Nanobody variants against the FAD assembly factor SdhE

A helical methionine, contacted by two loops of the starting nanobody, marks the site studied here on SdhE, an FAD assembly factor from Alphaproteobacteria. All structures and outcomes are predictions from models, untested by experiment.

Target sequence: MDQETRKKLHYRAWHRGTREADMMVGGFFDTYSSNWDADQITWFERLLMEQDVDIMGWAMGTINVPSSFEGDMMNLFKRLDFIKLVDELQNISKD

Starting nanobody: QVQLVESGGGLVQAGGSLRLSCAASGFTSSIGKMAWFRRAPGKEREFVAAIEWSGGSTQYADSVKGRFTISRDHAKNTVSLQMNSLRPEDTAVYYCAAYVFLISDDGSFRLGAYWGQGTRVTVSA

Here is the predicted structure of the unmutated complex.
């Protein structure tokens, strides 16, 4: 992946509009993108075009993954192993 | 308050089996997915297995496929990891994780991620 493409995708992945979407999409990009081939880059570019609520629902298994996104890349994304451990977890259901 | 409590770790010889459990309590939102991760001394955390809470679909790391089985019990809010054919390289602290959707008052979507304190598994040669 060339440097200009990497900068563009990094920006798009980390500027989703919520912290949670940033960490999920941006975290995935940062963790796994270093050796992506052209098909994997294309898959990710397609993912970036989708709504964050759908992307996160696919990753969590609460929304069925569309057939156009199924495969090794989606399976890797769904592992969520790029989200860092948080020592203090008192996540609030509402404020 | 949300709690995840792992149990079932211990010392076992290579080729042996252990069953880990993780009890989830205090959730006011729906659990979307539960998972097991592990951390060996001096290494980064690695994915082991995950299960979608509603549909039961599972994923496994390649290193554990065919040896480990993740399962869930809706009534007890418990996820389990049956570990068979254990190897010395499976030695680690195993962590339970829960991923939940959180909907704020304004309708915005949030991801809640919760982690337990871990349970140690030691596999001797």
């Amino acid at each position: 992946m060339d440097q200009e493409t990497r900068k563009k995708l990094h920006y798009r992945a980390w500027h989703r509009g919520t912290r949670e979407a940033d960490m999920m999409v941006g975290g995935f990009f940062d963790t796994y993108s270093s050796n992506w081939d052209a098909d994997q880059i294309t898959w990710f570019e397609r993912l970036l075009m989708e709504q964050d609520v759908d992307i996160m629902g696919w990753a969590m298994g609460t929304i069925n993954v569309p057939s156009s996104f199924e495969g090794d890349m989606m399976n890797l994304f769904k592992r969520l192993d790029f989200i860092k451990l948080v020592d203090e977890l008192q996540n609030i259901s509402k404020d | 308050q949300v709690q995840l409590v792992e149990s079932g770790g211990g010392l076992v010889q290579a080729g042996g089996s252990l069953r880990l459990s993780c009890a989830a309590s205090g959730f006011t939102s729906s659990i979307g997915k539960m998972a097991w991760f592990r951390r060996a001394p001096g290494k980064e955390r690695e994915f082991v297995a995950a299960i979608e809470w509603s549909g039961g679909s599972t994923q496994y790391a390649d290193s554990v496929k065919g040896r480990f089985t993740i399962s869930r019990d809706h009534a007890k809010n418990t996820v389990s990891l049956q570990m068979n054919s254990l190897r010395p390289e499976d030695t680690a602290v195993y962590y339970c994780a829960a991923y939940v959707f959180l909907i704020s008052d304004d309708g915005s979507f949030r991801l809640g991620a919760y982690w337990g304190q871990g349970t140690r598994v030691t596999v001797s040669a």

Numbering is sequential along each chain and follows no antibody scheme. Binder Lys33 in CDR1 and Tyr99, Phe101 and Leu111 in CDR3 surround target Met60. Binder Glu52 and Arg110 form salt bridges with target Lys78 and Glu20, respectively. Each trial modifies the parent, the best design so far, and replacements carry forward only where stated.

Trial 1 changes tyrosine 99 to arginine, leucine 102 to alanine and leucine 111 to phenylalanine, all in CDR3, and scores far below the parent. No reliable pose emerges. Placing a charge where tyrosine meets target Met60 and Leu80 is a plausible cause, though it is not isolated.

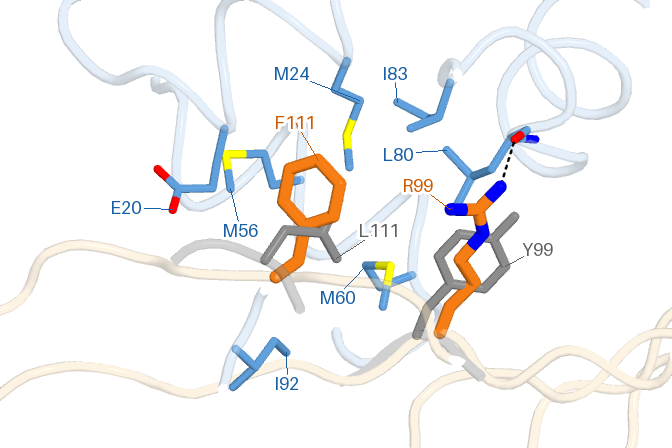
Tyrosine 99 to arginine and leucine 111 to phenylalanine, old side chains gray and new orange, with target residues including Met60 and Leu80 in blue. In every panel, a dashed line is a polar contact in that particular model; the description keeps to bonds found in a majority of the models.

Trial 2 changes tyrosine 99 to aspartate and isoleucine 103 to arginine, and predicted affinity is lower. The binder's placement is uncertain. Its Ile103 has no consistent contact in the parent, so suspicion falls on the short, charged aspartate facing a hydrophobic surface.

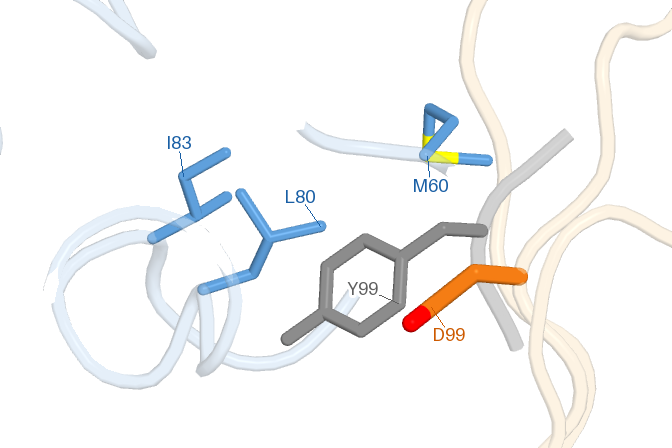
Tyrosine 99 to aspartate, with target Met60, Leu80 and Ile83.

Trial 3, with glutamate 52 to threonine, glutamine 59 to alanine and phenylalanine 101 to tyrosine, is predicted to bind worse. Without a dependable pose, the cause stays open. The two CDR2 replacements remove side chains that engage target Lys78, while the third adds a hydroxyl to a ring that lies against target Met56 and Met60.

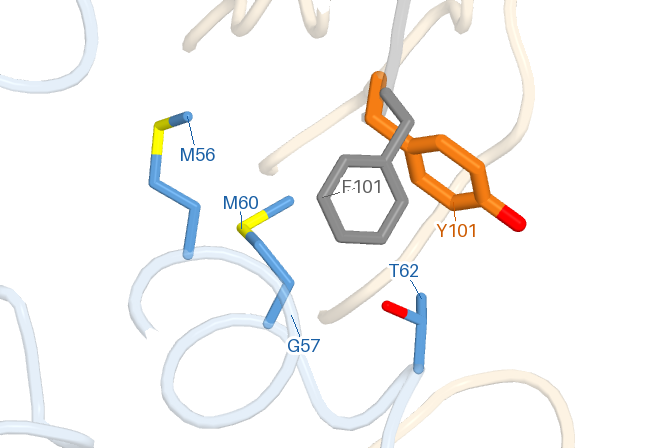
Phenylalanine 101 to tyrosine, with target Met56, Met60 and Thr62.

In trial 4, lysine 33 to leucine and leucine 102 to tyrosine sharply lower predicted affinity. The complex cannot be modelled confidently. The parent's Lys33 hydrogen-bonds to the target backbone at Ala59 and Lys78, and leucine's inability to do so may explain the drop.

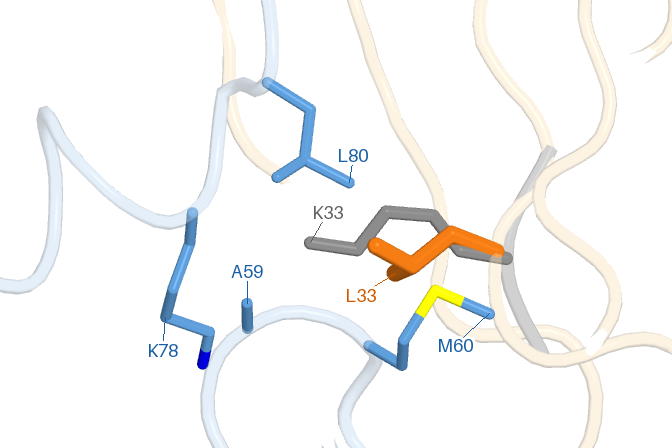
Lysine 33 to leucine, overlaid on the parent's pose near target Ala59 and Lys78.

Trial 5 combines glycine 32 to aspartate in CDR1 with phenylalanine 109 to serine in CDR3, and the modelled interface improves. Binder Asp32 rests against target Thr62, which glycine only grazes. Position 109 stays peripheral, so shedding an underused hydrophobic ring may help. Binder Gln59 loses its hydrogen bond to the backbone of target Asn75. Both replacements carry forward.

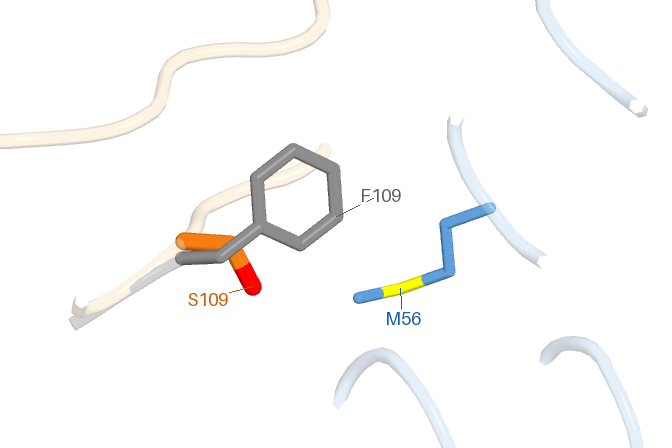
Phenylalanine 109 to serine, with target Met56.

Trial 6, valine 100 to threonine and alanine 113 to valine in CDR3, scores above the parent and replaces it. Position 100 still only brushes target Met60, while the light contacts of position 113 move from target Val86 and Asn91 to Ile83, Asp87 and Asn91. These small differences do not explain the gain.

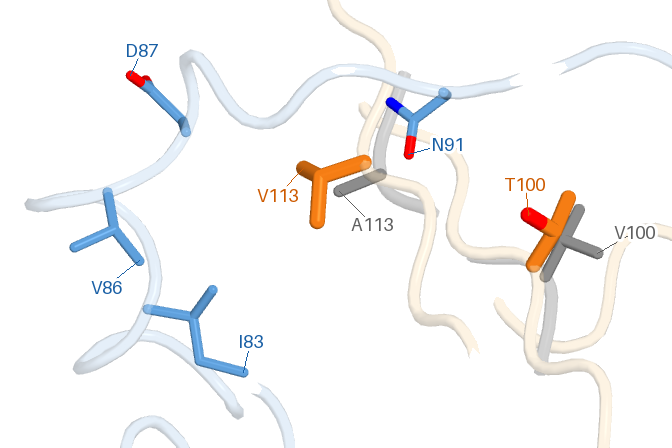
Valine 100 to threonine and alanine 113 to valine, with target Ile83, Asp87 and Asn91.

Trial 7 changes serine 29 to proline and tyrosine 99 to histidine, and the variant is predicted to bind much worse. Its pose is unresolved. Histidine, smaller and more polar, may cover target Met60 and Leu80 poorly, although proline could also distort CDR1.

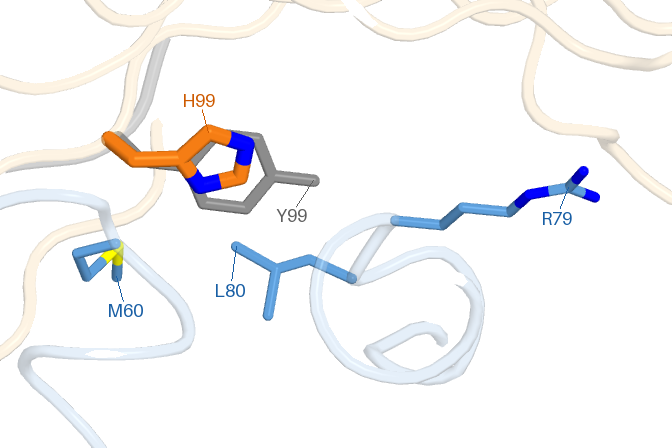
Tyrosine 99 to histidine, with target Met60, Arg79 and Leu80.

With threonine 28 to lysine and leucine 111 to asparagine, trial 8 scores far below the parent and yields no trustworthy pose. Binder Thr28 lacks a stable contact, whereas Leu111 lies against target Met24, Met60 and Ile83. A polar amide probably suits that hydrophobic patch badly.

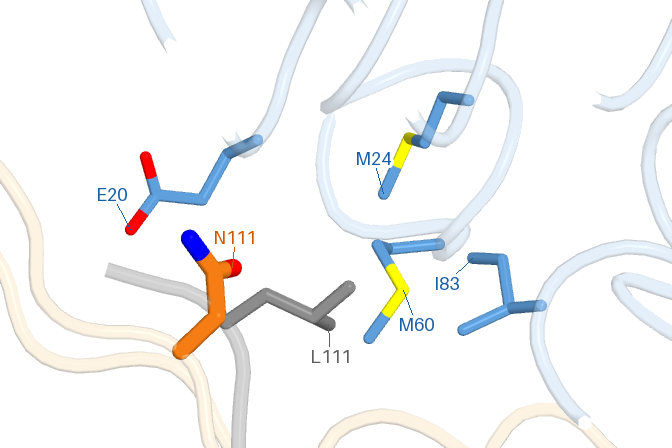
Leucine 111 to asparagine, overlaid on the parent's pose near target Met24, Met60 and Ile83.

Trial 9 changes aspartate 32 to asparagine, glutamine 59 to tyrosine and arginine 110 to serine, and the modelled interface deteriorates. Binder Tyr59 gains a hydrogen bond to target Lys78, and binder Asn32 reaches target Met60. However, the pose shifts and binder Lys33 loses contact with that methionine, which may outweigh the additions.

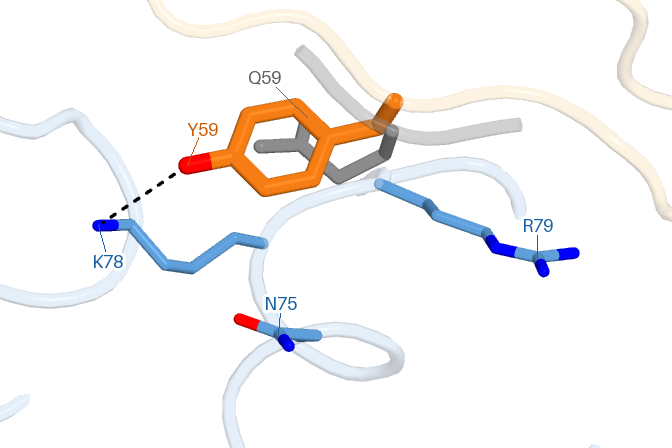
Glutamine 59 to tyrosine, with target Asn75, Lys78 and Arg79.

Trial 10 changes aspartate 32 to serine, glutamate 52 to aspartate and leucine 111 to valine, and predicted affinity is higher. The shorter acid keeps the salt bridge to target Lys78. Binder Ser32 meets target Met60, as does Val111, which trades target Met24 and Ile83 for Glu20. Binder Gln59 and Phe101 gain contacts with target Asn75 and Thr62, respectively. All three replacements are kept, their separate contributions unknown.

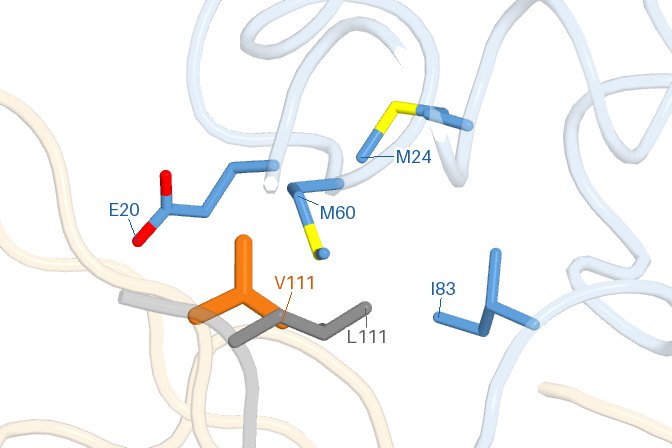
Leucine 111 to valine, with target Glu20, Met24, Met60 and Ile83.

Trial 11, with serine 109 to lysine, arginine 110 to asparagine and valine 111 to tyrosine, scores about level with the parent. In a shifted pose, binder Lys109 contacts target Asp52, Val53 and Met56, and binder Tyr111 adds target Met24, Met56 and Ile83. The wider coverage brings no net benefit, for reasons the contacts do not reveal.

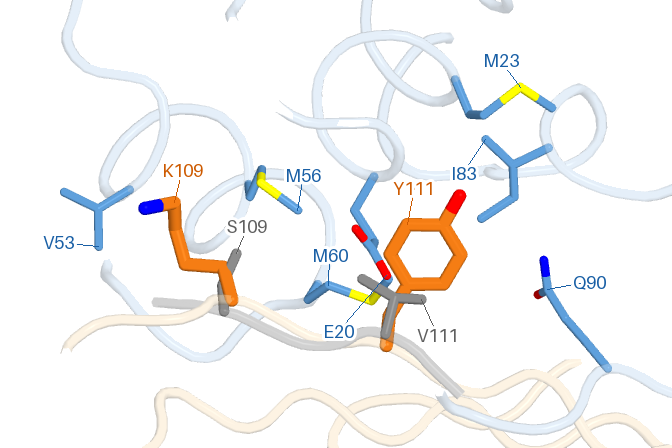
Serine 109 to lysine and valine 111 to tyrosine, with target Val53, Met56 and Met60.

Trial 12 changes serine 32 to aspartate, phenylalanine 101 to leucine and valine 111 to leucine, and the variant is predicted to bind better. The pose shifts, with binder Leu111 regaining target Met24 and Ile83, and binder Asp32 spanning target Met60 and Thr62. Binder Leu101 retains target Met56 and Met60, while binder Ser109 gains a hydrogen bond to target Glu20. Together the leucines may seat CDR3 more snugly among the methionines. This variant becomes the parent.

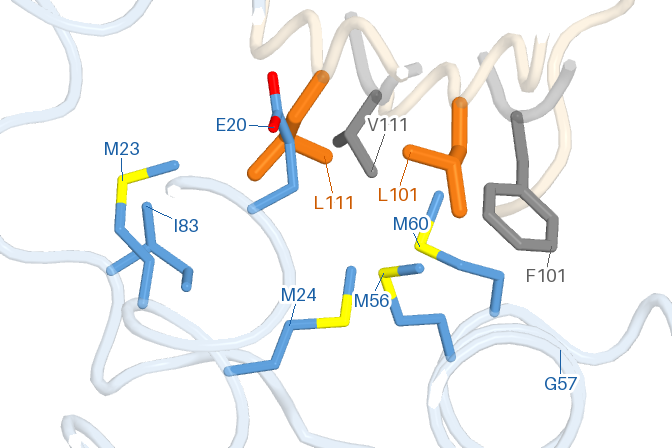
Phenylalanine 101 to leucine and valine 111 to leucine, with target Met24, Met56 and Met60.

In trial 13, aspartate 52 to serine and leucine 111 to tryptophan leave predicted affinity much lower. Tryptophan adds contacts with target Leu80 and Gln90 and bonds to the backbone of target Glu20, but binder Ser109 lets go of that glutamate. The salt bridge to target Lys78 also disappears, and a new hydrogen bond from binder Ser57 may be a poor substitute.

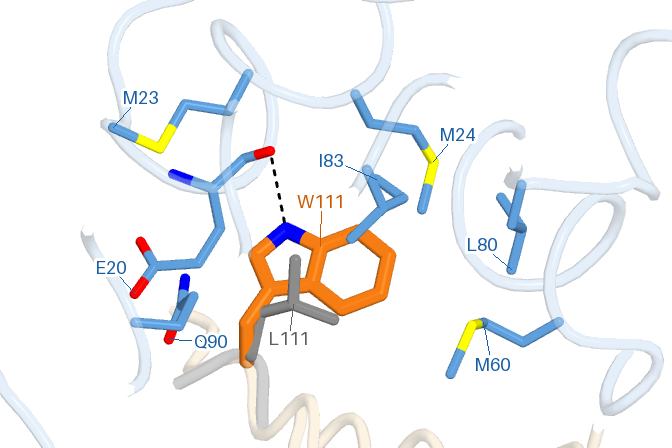
Leucine 111 to tryptophan, with target Glu20, Met60, Leu80 and Gln90.

Trial 14 changes serine 57 to arginine, glycine 107 to methionine and glycine 112 to serine, and predicted affinity is essentially unchanged. The pose shifts, Arg57 in CDR2 forms a salt bridge with target Glu70, and the backbone of binder Leu111 bonds to target Glu20. The cost of removing water from these polar groups may offset their pairing.

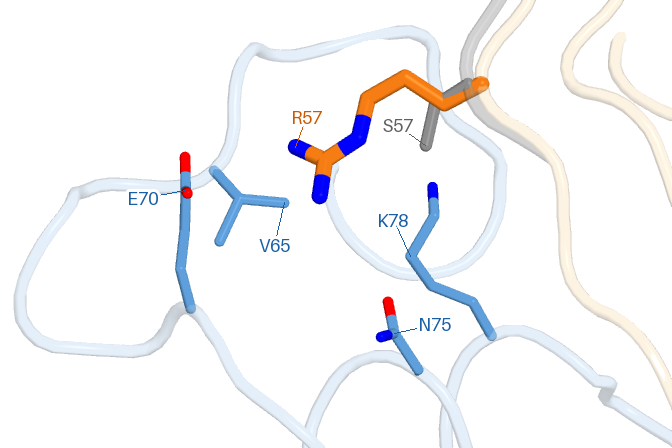
Serine 57 to arginine, with target Glu70 and Lys78.

Trial 15, combining lysine 33 to leucine, threonine 100 to isoleucine and valine 113 to phenylalanine, scores far below the parent. No credible pose results. As in trial 4, the amine that bonds to the target backbone is missing, which strengthens the case for lysine without isolating it.

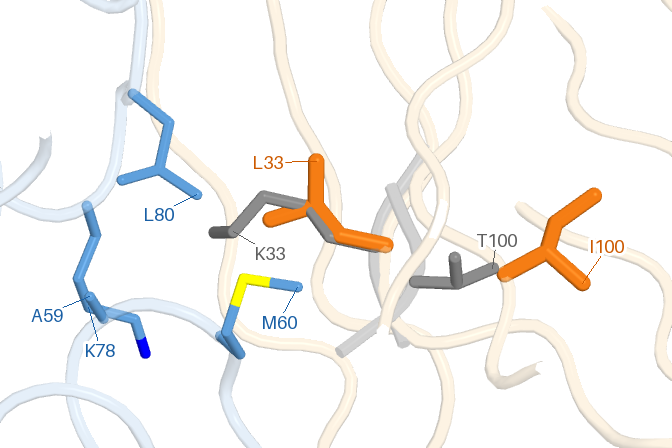
Lysine 33 to leucine and threonine 100 to isoleucine, overlaid on the parent's pose near target Ala59, Met60 and Lys78.

Trial 16 changes tyrosine 99 to valine and glycine 112 to serine, and the modelled interface deteriorates severely. The parent's Tyr99 contacts target Met60 and Leu80 and hydrogen-bonds to the latter's backbone, whereas valine holds no lasting contact. Binder positions 52, 59 and 109 also lose contacts. Since Ser112 is tolerated in trial 14, losing tyrosine is the likelier cause.

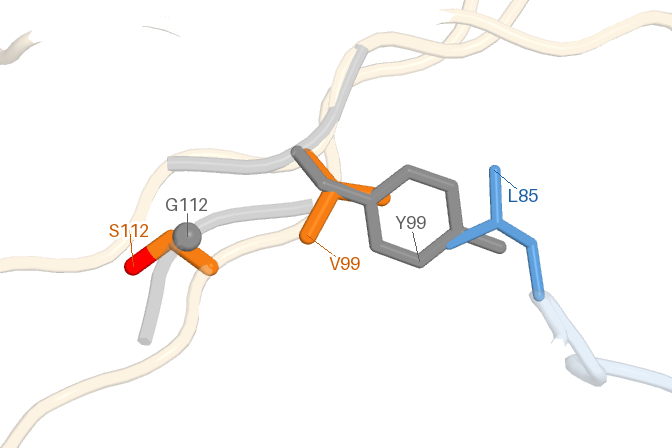
Tyrosine 99 to valine and glycine 112 to serine, with target Leu85 and the parent overlaid on the new pose.

Trial 17, with threonine 100 to proline, leucine 101 to isoleucine and serine 108 to tyrosine, is predicted to bind far worse. The pose is too uncertain to interpret, but proline followed by a beta-branched residue could bend CDR3 away from target Met56 and Met60.

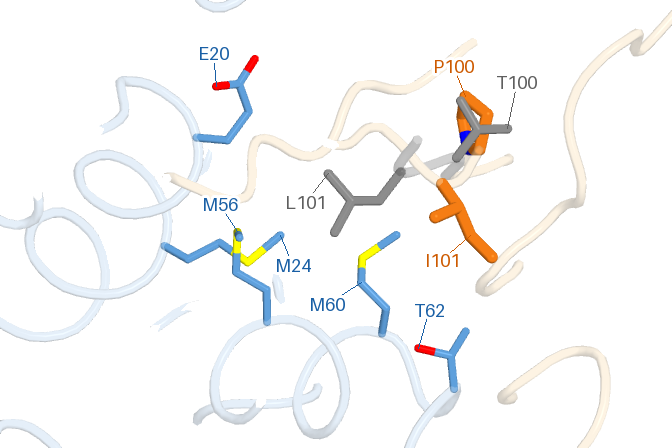
Threonine 100 to proline and leucine 101 to isoleucine, overlaid on the parent's pose near target Met56 and Met60.

Trial 18 changes leucine 101 to phenylalanine and tyrosine 114 to tryptophan, and scores below the parent. Phenylalanine meets the same methionines as leucine, but tryptophan gives up a glancing contact with target Asn91, and binder Ser109 no longer rests against target Glu20. Either larger side chain might unsettle CDR3.

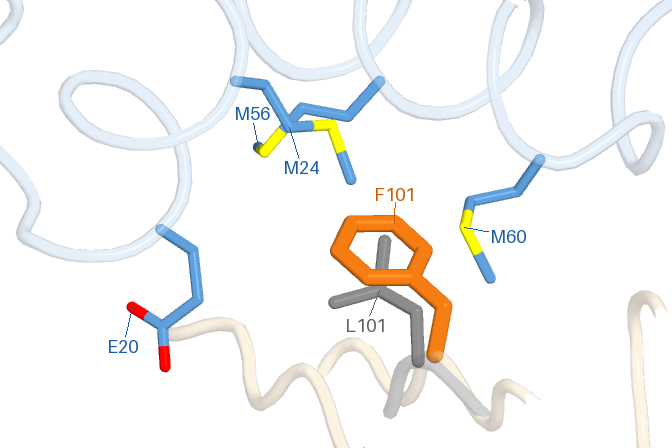
Leucine 101 to phenylalanine, with target Glu20, Met56 and Met60.

The best design overall is the trial 12 variant, which scores far above the start and has a confidently predicted interface. It differs from the start in carrying Asp32, Asp52, Thr100, Leu101, Ser109 and Val113.

Final nanobody: QVQLVESGGGLVQAGGSLRLSCAASGFTSSIDKMAWFRRAPGKEREFVAAIDWSGGSTQYADSVKGRFTISRDHAKNTVSLQMNSLRPEDTAVYYCAAYTLLISDDGSSRLGVYWGQGTRVTVSA

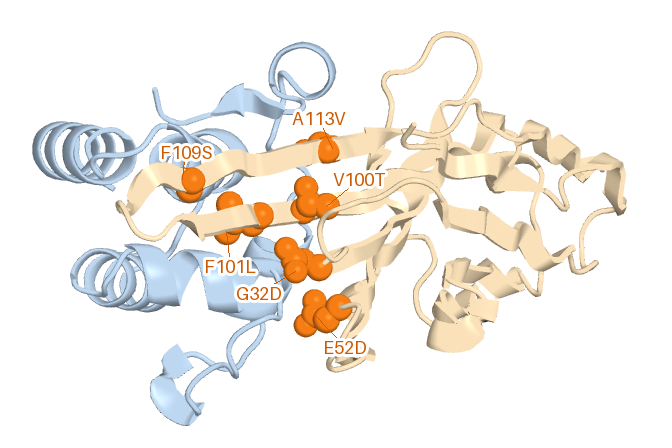
The final complex, with the target pale blue, the binder pale orange and side chains that differ from the start as orange spheres.

The predictions favor a binder that surrounds target Met60 and its hydrophobic neighbors with tyrosine at 99 and leucines at 101 and 111, although phenylalanine at 101 and valine or tyrosine at 111 are tolerated in some combinations. Around this core they favor lysine at 33 to bond with the target backbone, an acid at 52 to pair with target Lys78, and serine at 109 facing target Glu20, while framework Phe37 and Phe47 cover target Asp81. With the caveat that every replacement is tested alongside others, they disfavor replacing binder Tyr99 or Lys33, removing the charge at 52, placing asparagine or tryptophan at 111, and putting proline at 100.